# Nanobody design against a DUF3168 domain-containing protein

The target was a DUF3168 domain-containing protein from Gammaproteobacteria.

Target sequence: MAHPYESLFALPSMVRNLMHGYILRDTPDADSLDYERMARVPDDWVPAGPRYADLVWCIPFRVETEDAPPGPTHLIVVLKFVDEVVEDIGERLSRHAASLQREVVRRRAFGAPDTPPVVAPIVVYNGPEPWDAPGGVRV

Starting nanobody, numbered sequentially rather than by an antibody scheme: QVQLVESGGGLVQAEGSLRLSCLVSGDVFFVNEIGWYRQAPGKQREFVARITSTGTTDYADSVRGRFTISKDNSKKTLYLQMGSLQPEDTAVYYCRLVSVARYWGQGTQVTVSS

Co-folded model of the target and the binder:
Amino acid sequence: MAHPYESLFALPSMVRNLMHGYILRDTPDADSLDYERMARVPDDWVPAGPRYADLVWCIPFRVETEDAPPGPTHLIVVLKFVDEVVEDIGERLSRHAASLQREVVRRRAFGAPDTPPVVAPIVVYNGPEPWDAPGGVRV
Amino acid sequence: QVQLVESGGGLVQAEGSLRLSCLVSGDVFFVNEIGWYRQAPGKQREFVARITSTGTTDYADSVRGRFTISKDNSKKTLYLQMGSLQPEDTAVYYCRLVSVARYWGQGTQVTVSS
């Protein structure tokens, strides 16, 4: 059964709001992302075993001047939506993220292998209990 | 907030050695890359060495064989062991960590005299 937030964060504007309002709040990195060019990453790039996330987006970084060192050109956001505490959520999401990064390198996607993308697992928690989810934000 | 604090820079004679440290403070959930960059006067900042998300190490060709990157997760510290130093290695060395956001330290000066 799909979590209600899956439909909501299928909207790029909601992903932008998540990044600006919570994840990258008060950092210049929020402005470095090109949300107009973001795209879904297919779920089947990660085998069923490590697959855990609900929604995966790829967001290009905006083009910078040549005075910055070479680095990643894309951010991949790996979103998991939960409404209750999950003890091993960090380990499960990390396995998904690592498997995805290997597949991205194999496919030579998103700047890999020369500049592999940043992969960022994010927990979005909306449950009633107080919980500091690893890599998470409470909404 | 994640902070990176470099230390260990200084003045060293050619053919000498130096060890840089970078202390990582704050909570970091998933590390995509942690490494060292450097910037010589009048030049662009350049890659030196990194530890990737899969745990492998990468080096710039100019330092391969002379520099060794390592980390101690229990101390949350990244190291750069620099050997056979030459005047061309003179630069400000920066620690960089990439997770969701990209973090830089303030840098530490390394000066190699001939």

All structures and changes in binding described here were computed predictions, not laboratory measurements.

## CDR3 and the loops at target F61 and G71

R96K/R102I, both in the binder's CDR3, was predicted to bind far better than the starting design and became the incumbent. The starting nanobody could not be placed reliably on the target, whereas this variant settled with I102 against target F61 and K96 just grazing target G71. Replacing a long, charged arginine with isoleucine plausibly gave the phenylalanine ring a more suitable, nonpolar neighbour. The mutations arrived together, however, so neither could take the credit alone.

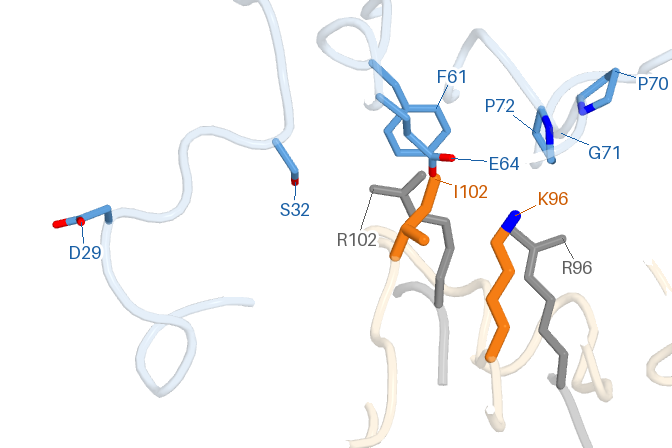
R96K/R102I is shown near target F61, G71 and P72, with old side chains in gray, new ones in orange and target residues in blue. In every panel, a dashed line is a polar contact in that particular model; the discussion ignores those that don't recur across predictions.

## CDR1, CDR3 and the surface around target I23 and V118–I122

F29E/N32S, in CDR1, ranked far lower than the incumbent. Binder F29 had rested against target I23, I122 and G135, and N32 against target V118, but the variant had no dependable binding position. A carboxylate is costly to bury among nonpolar side chains, which may explain part of the loss. The shorter serine may also have fallen short of V118.

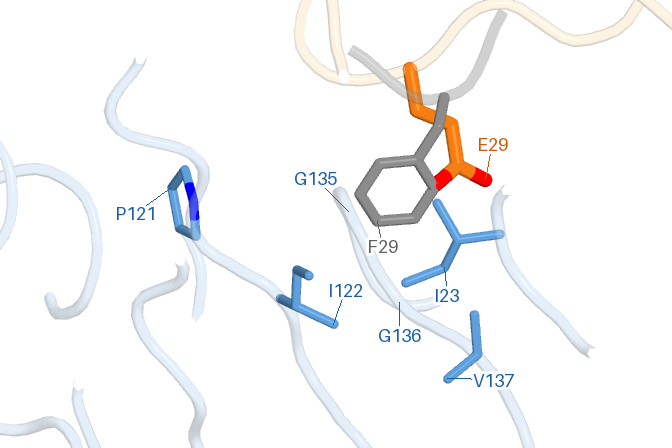
F29E is laid onto the incumbent's pose beside target I23, I122 and G135.

V100M/A101M was expected to hurt binding badly. In the incumbent's CDR3, V100 sat against target M19, L24 and L75, while A101 only brushed target L24, S32 and F61. With two methionines, the nanobody lost its defined placement. The loop remained hydrophobic, so the trouble more likely lay in the length or flexibility of one or both new side chains.

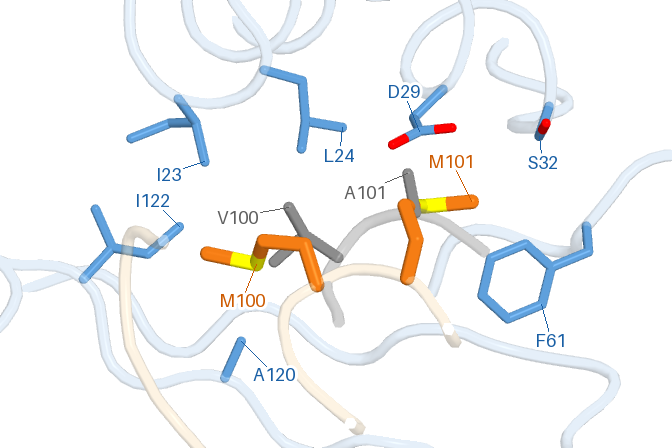
V100M/A101M appears with target I23, L24, S32 and F61.

F29L/F30W underperformed the incumbent in silico. Binder F30 had lain along target V118, V119 and A120. The larger W30 instead covered target I23, A120, P121, I122 and G135, and made a hydrogen bond to the P121 backbone. It thus took over the former partners of F29, while L29 kept only a glancing contact with G135. Framework R45 also lost its packing against target P69. The tryptophan's gains may therefore have amounted to a rearrangement that cost more than it added.

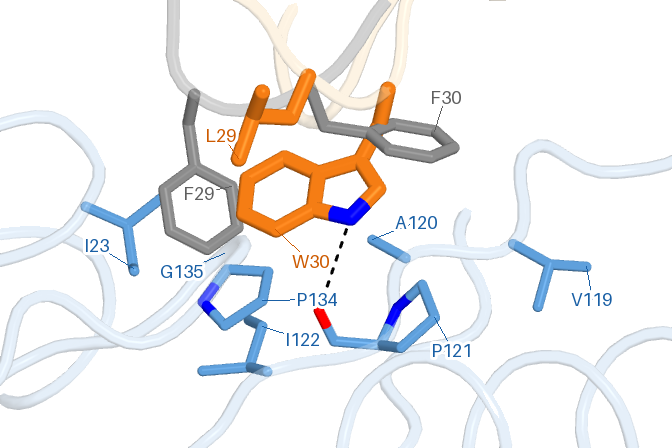
F29L/F30W is drawn with target I23, A120, P121, I122 and G135.

F29I/K96D was predicted to weaken binding greatly. The incumbent's contacts from F29 to target I23, I122 and G135, and faintly from K96 to target G71, gave way to an uncertain placement. Isoleucine kept position 29 nonpolar but branched close to the backbone, while aspartate reversed the charge at 96. Either could have unsettled its loop.

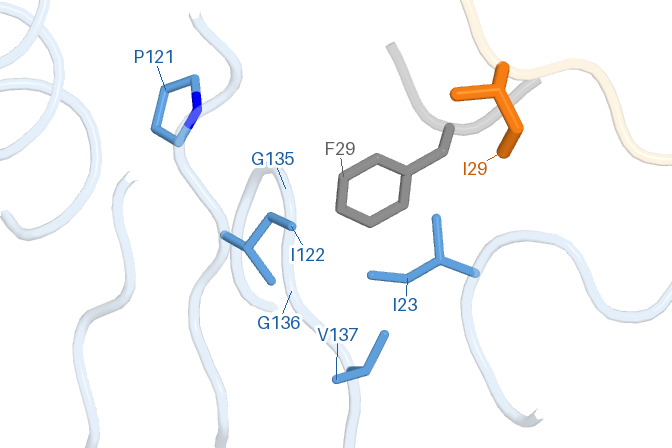
F29I is overlaid on the incumbent's pose near target I23, I122 and G135.

F30H/V100N ranked lower than the incumbent. The nanobody adopted a different pose, in which H30 kept target V119 but exchanged V118 and A120 for A97, Q101 and P121. N100 left the valine's partners, target M19, L24 and L75, to lie against A120 and P121 and hydrogen bond to the G135 backbone. The more polar pair seemed less suited to the original hydrophobic surface, and the new arrangement did not make up for it.

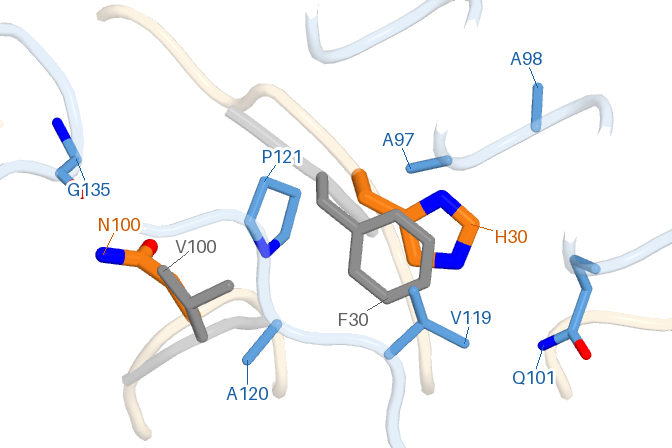
F30H/V100N is shown with the old binder laid onto the new pose, near target A97, Q101, A120, P121 and G135.

## CDR3 beside target T27 and F61

I102M/Y103K was predicted to bind far worse. Binder I102 had leaned on target F61, and Y103 had formed a hydrogen bond with target T27. No reliable complex emerged once both were replaced. Methionine is more flexible than isoleucine, and lysine exchanges tyrosine's ring and hydroxyl for a mobile charge, so the packing, the hydrogen bond or both may have suffered.

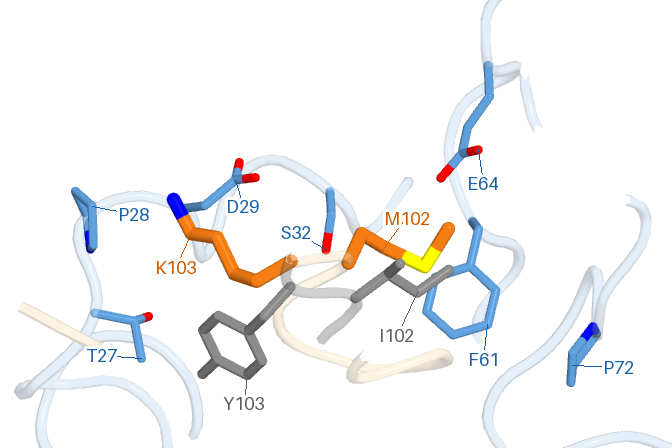
I102M/Y103K appears alongside target T27, D29, S32 and F61.

## The binder loops facing target M19–L24, F61 and V118

F29P/K96R fell far below the incumbent in the ranking. P29 retained only a slight touch on target I23, giving up I122 and G135. Binder F30 picked up those two residues but let go of target V118. R96 skimmed target P70 and G71, much as lysine had skimmed G71. The contacts suggested that proline, which restricts the backbone, had reshaped CDR1, although a cost from restoring arginine could not be excluded.

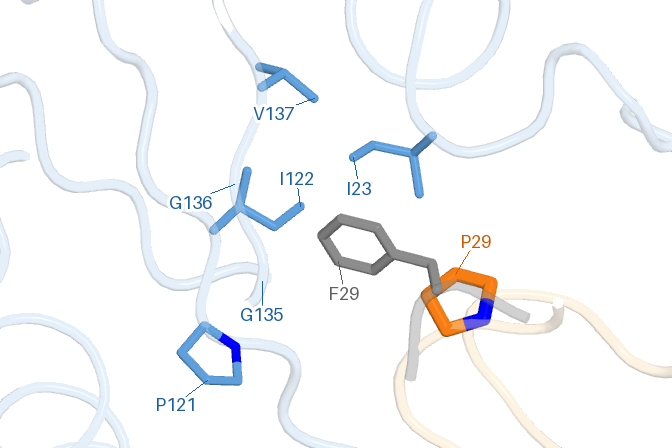
F29P is drawn beside target I23, I122 and G135.

N32T/A101W underperformed by a wide margin in silico. Binder N32 had touched target V118, and A101 had been just within reach of target L24, S32 and F61. The variant could not be positioned with confidence. As with the earlier methionine, position 101 may have lacked room for a large side chain, since light contact need not mean an empty pocket. The branched threonine at 32 was an alternative cause.

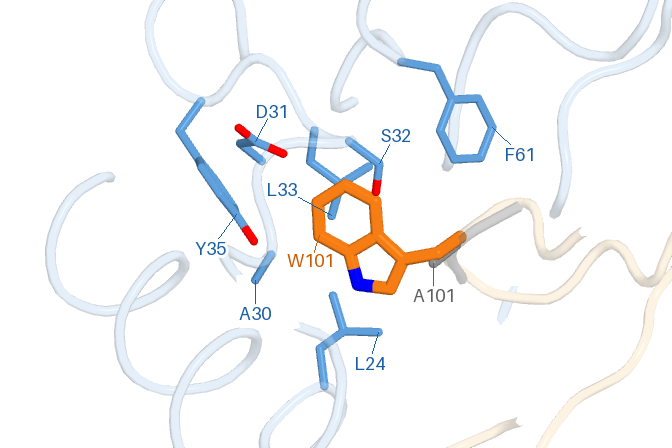
A101W is superimposed on the incumbent's pose among target L24, S32, L33 and F61.

F29L/V100F was predicted to bind better and became the incumbent, carrying R96K/R102I forward. Where V100 had met target M19, L24 and L75, F100 kept M19 and L75, lost L24, and reached I23, V77, A120 and I122. Its ring thereby spanned nonpolar residues from both helix and strands. L29 stayed against target I23 but gave up I122 and G135, and binder Q1 gained a contact with target T27. Because F29L had also appeared in a lower-ranked variant, the broader packing of F100 was the likelier source of the gain, though it was not tested alone.

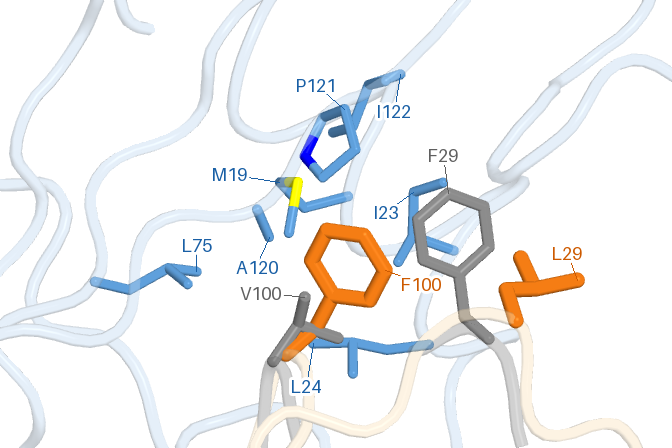
F29L/V100F is shown with target M19, I23, L75, A120 and I122.

F100L/I102A was expected to hurt severely relative to the new incumbent. Both mutations trimmed CDR3 side chains, one facing the target cluster around M19, L75 and I122, the other facing target F61. The predicted placement became unreliable. Leucine and alanine are still nonpolar, which suggested that one or both sites also needed enough volume in a suitable shape.

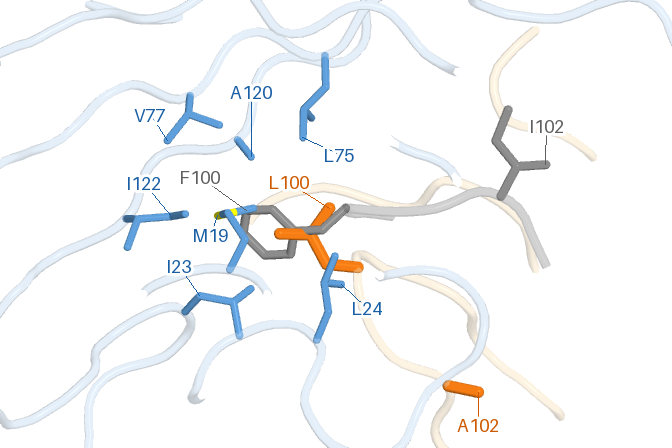
F100L/I102A appears with target M19, I23, L75, V77 and I122.

## The target strand at V118–I122 and the CDR3 contacts

F30I/I102V ranked far lower. In the incumbent, F30 lay across target V118, A120 and P121, and I102 met target F61. The variant found no well-defined position. Isoleucine lacks the flat face that a ring can present to a strand and its proline, and valine is a carbon shorter than isoleucine, so both contacts may have loosened.

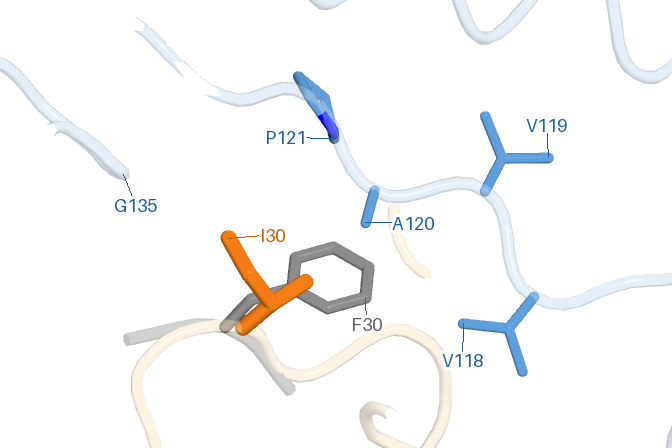
F30I is drawn against target V118, V119, A120 and P121.

N32W/I102V was predicted to weaken binding sharply. The contacts of N32 with target V118 and of I102 with target F61 had no trustworthy counterparts in the variant. Tryptophan may have crowded the strand. However, this variant and the previous one shared I102V, so that seemingly conservative mutation could have contributed to both losses.

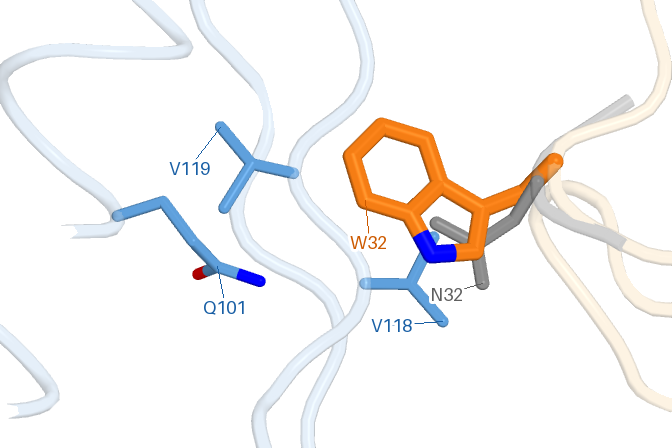
N32W is laid onto the incumbent's pose next to target Q101, V118 and V119.

F30I/K96V greatly underperformed the incumbent in silico. It removed the ring that covered target V118, A120 and P121, along with a lysine that lightly touched target G71 and P72, and no convincing complex remained. F30I had now fared poorly with two different partners, consistent with a preference for phenylalanine. The faint contacts of K96 did little to explain any role for that position.

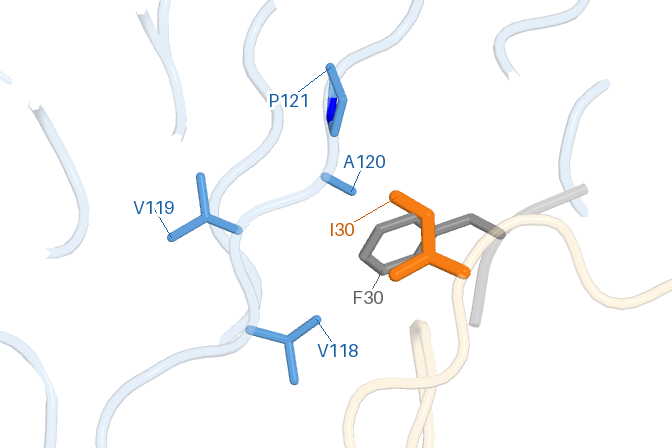
F30I is shown beside target V118, A120 and P121.

F30Y/F100W was predicted to bind far worse. F30 had fitted along target V118, A120 and P121, and F100 among target M19, I23, L75, V77, A120 and I122. With both side chains enlarged, the binding mode became uncertain. Aromatic character alone was apparently insufficient: the tyrosine hydroxyl may have lacked a partner, or tryptophan may have overfilled its site.

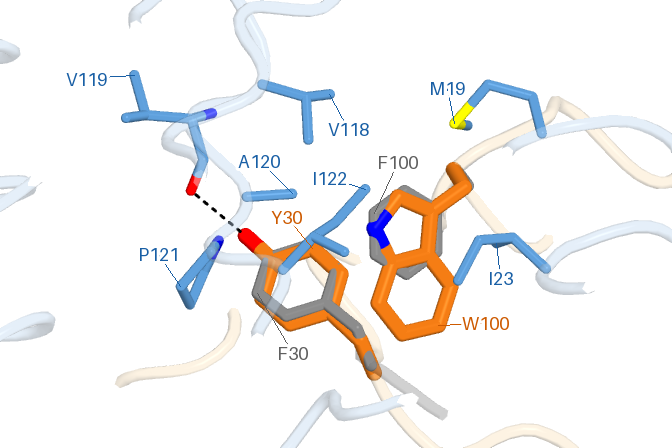
F30Y/F100W appears among target M19, I23, V118, A120, P121 and I122.

## The whole interface

The best design overall was F29L/R96K/V100F/R102I: QVQLVESGGGLVQAEGSLRLSCLVSGDVLFVNEIGWYRQAPGKQREFVARITSTGTTDYADSVRGRFTISKDNSKKTLYLQMGSLQPEDTAVYYCKLVSFAIYWGQGTQVTVSS

It ranked far above the starting nanobody, although its predicted interface was only moderately confident.

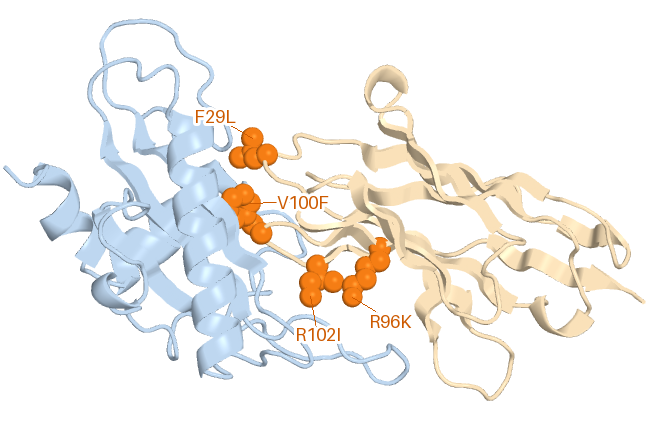
The whole final complex is shown with the target in pale blue, the binder in pale orange and the side chains of F29L/R96K/V100F/R102I as orange spheres.

The predictions favored closely fitted hydrophobic side chains at three binder positions. These were phenylalanine at 100 among target M19, I23, L75, V77, A120 and I122; phenylalanine at 30 along target V118, A120 and P121; and isoleucine at 102 against target F61. Around them, binder L29 met target I23, and N32 met target V118. The framework also took part, with Q1 on target T27, Y37 and R45 on target P69, and a hydrogen bond between the backbones of R45 and target D67.

The predictions also favored keeping N32, K96, a small A101 and Y103, with leucine or phenylalanine at 29. They disfavored variants that put charged or polar residues on the hydrophobic surface, introduced proline at 29, shortened I102, or exchanged F30 or F100 for a smaller aliphatic or larger aromatic side chain. Every variant carried a pair of mutations, so each of these single-position preferences remained an inference.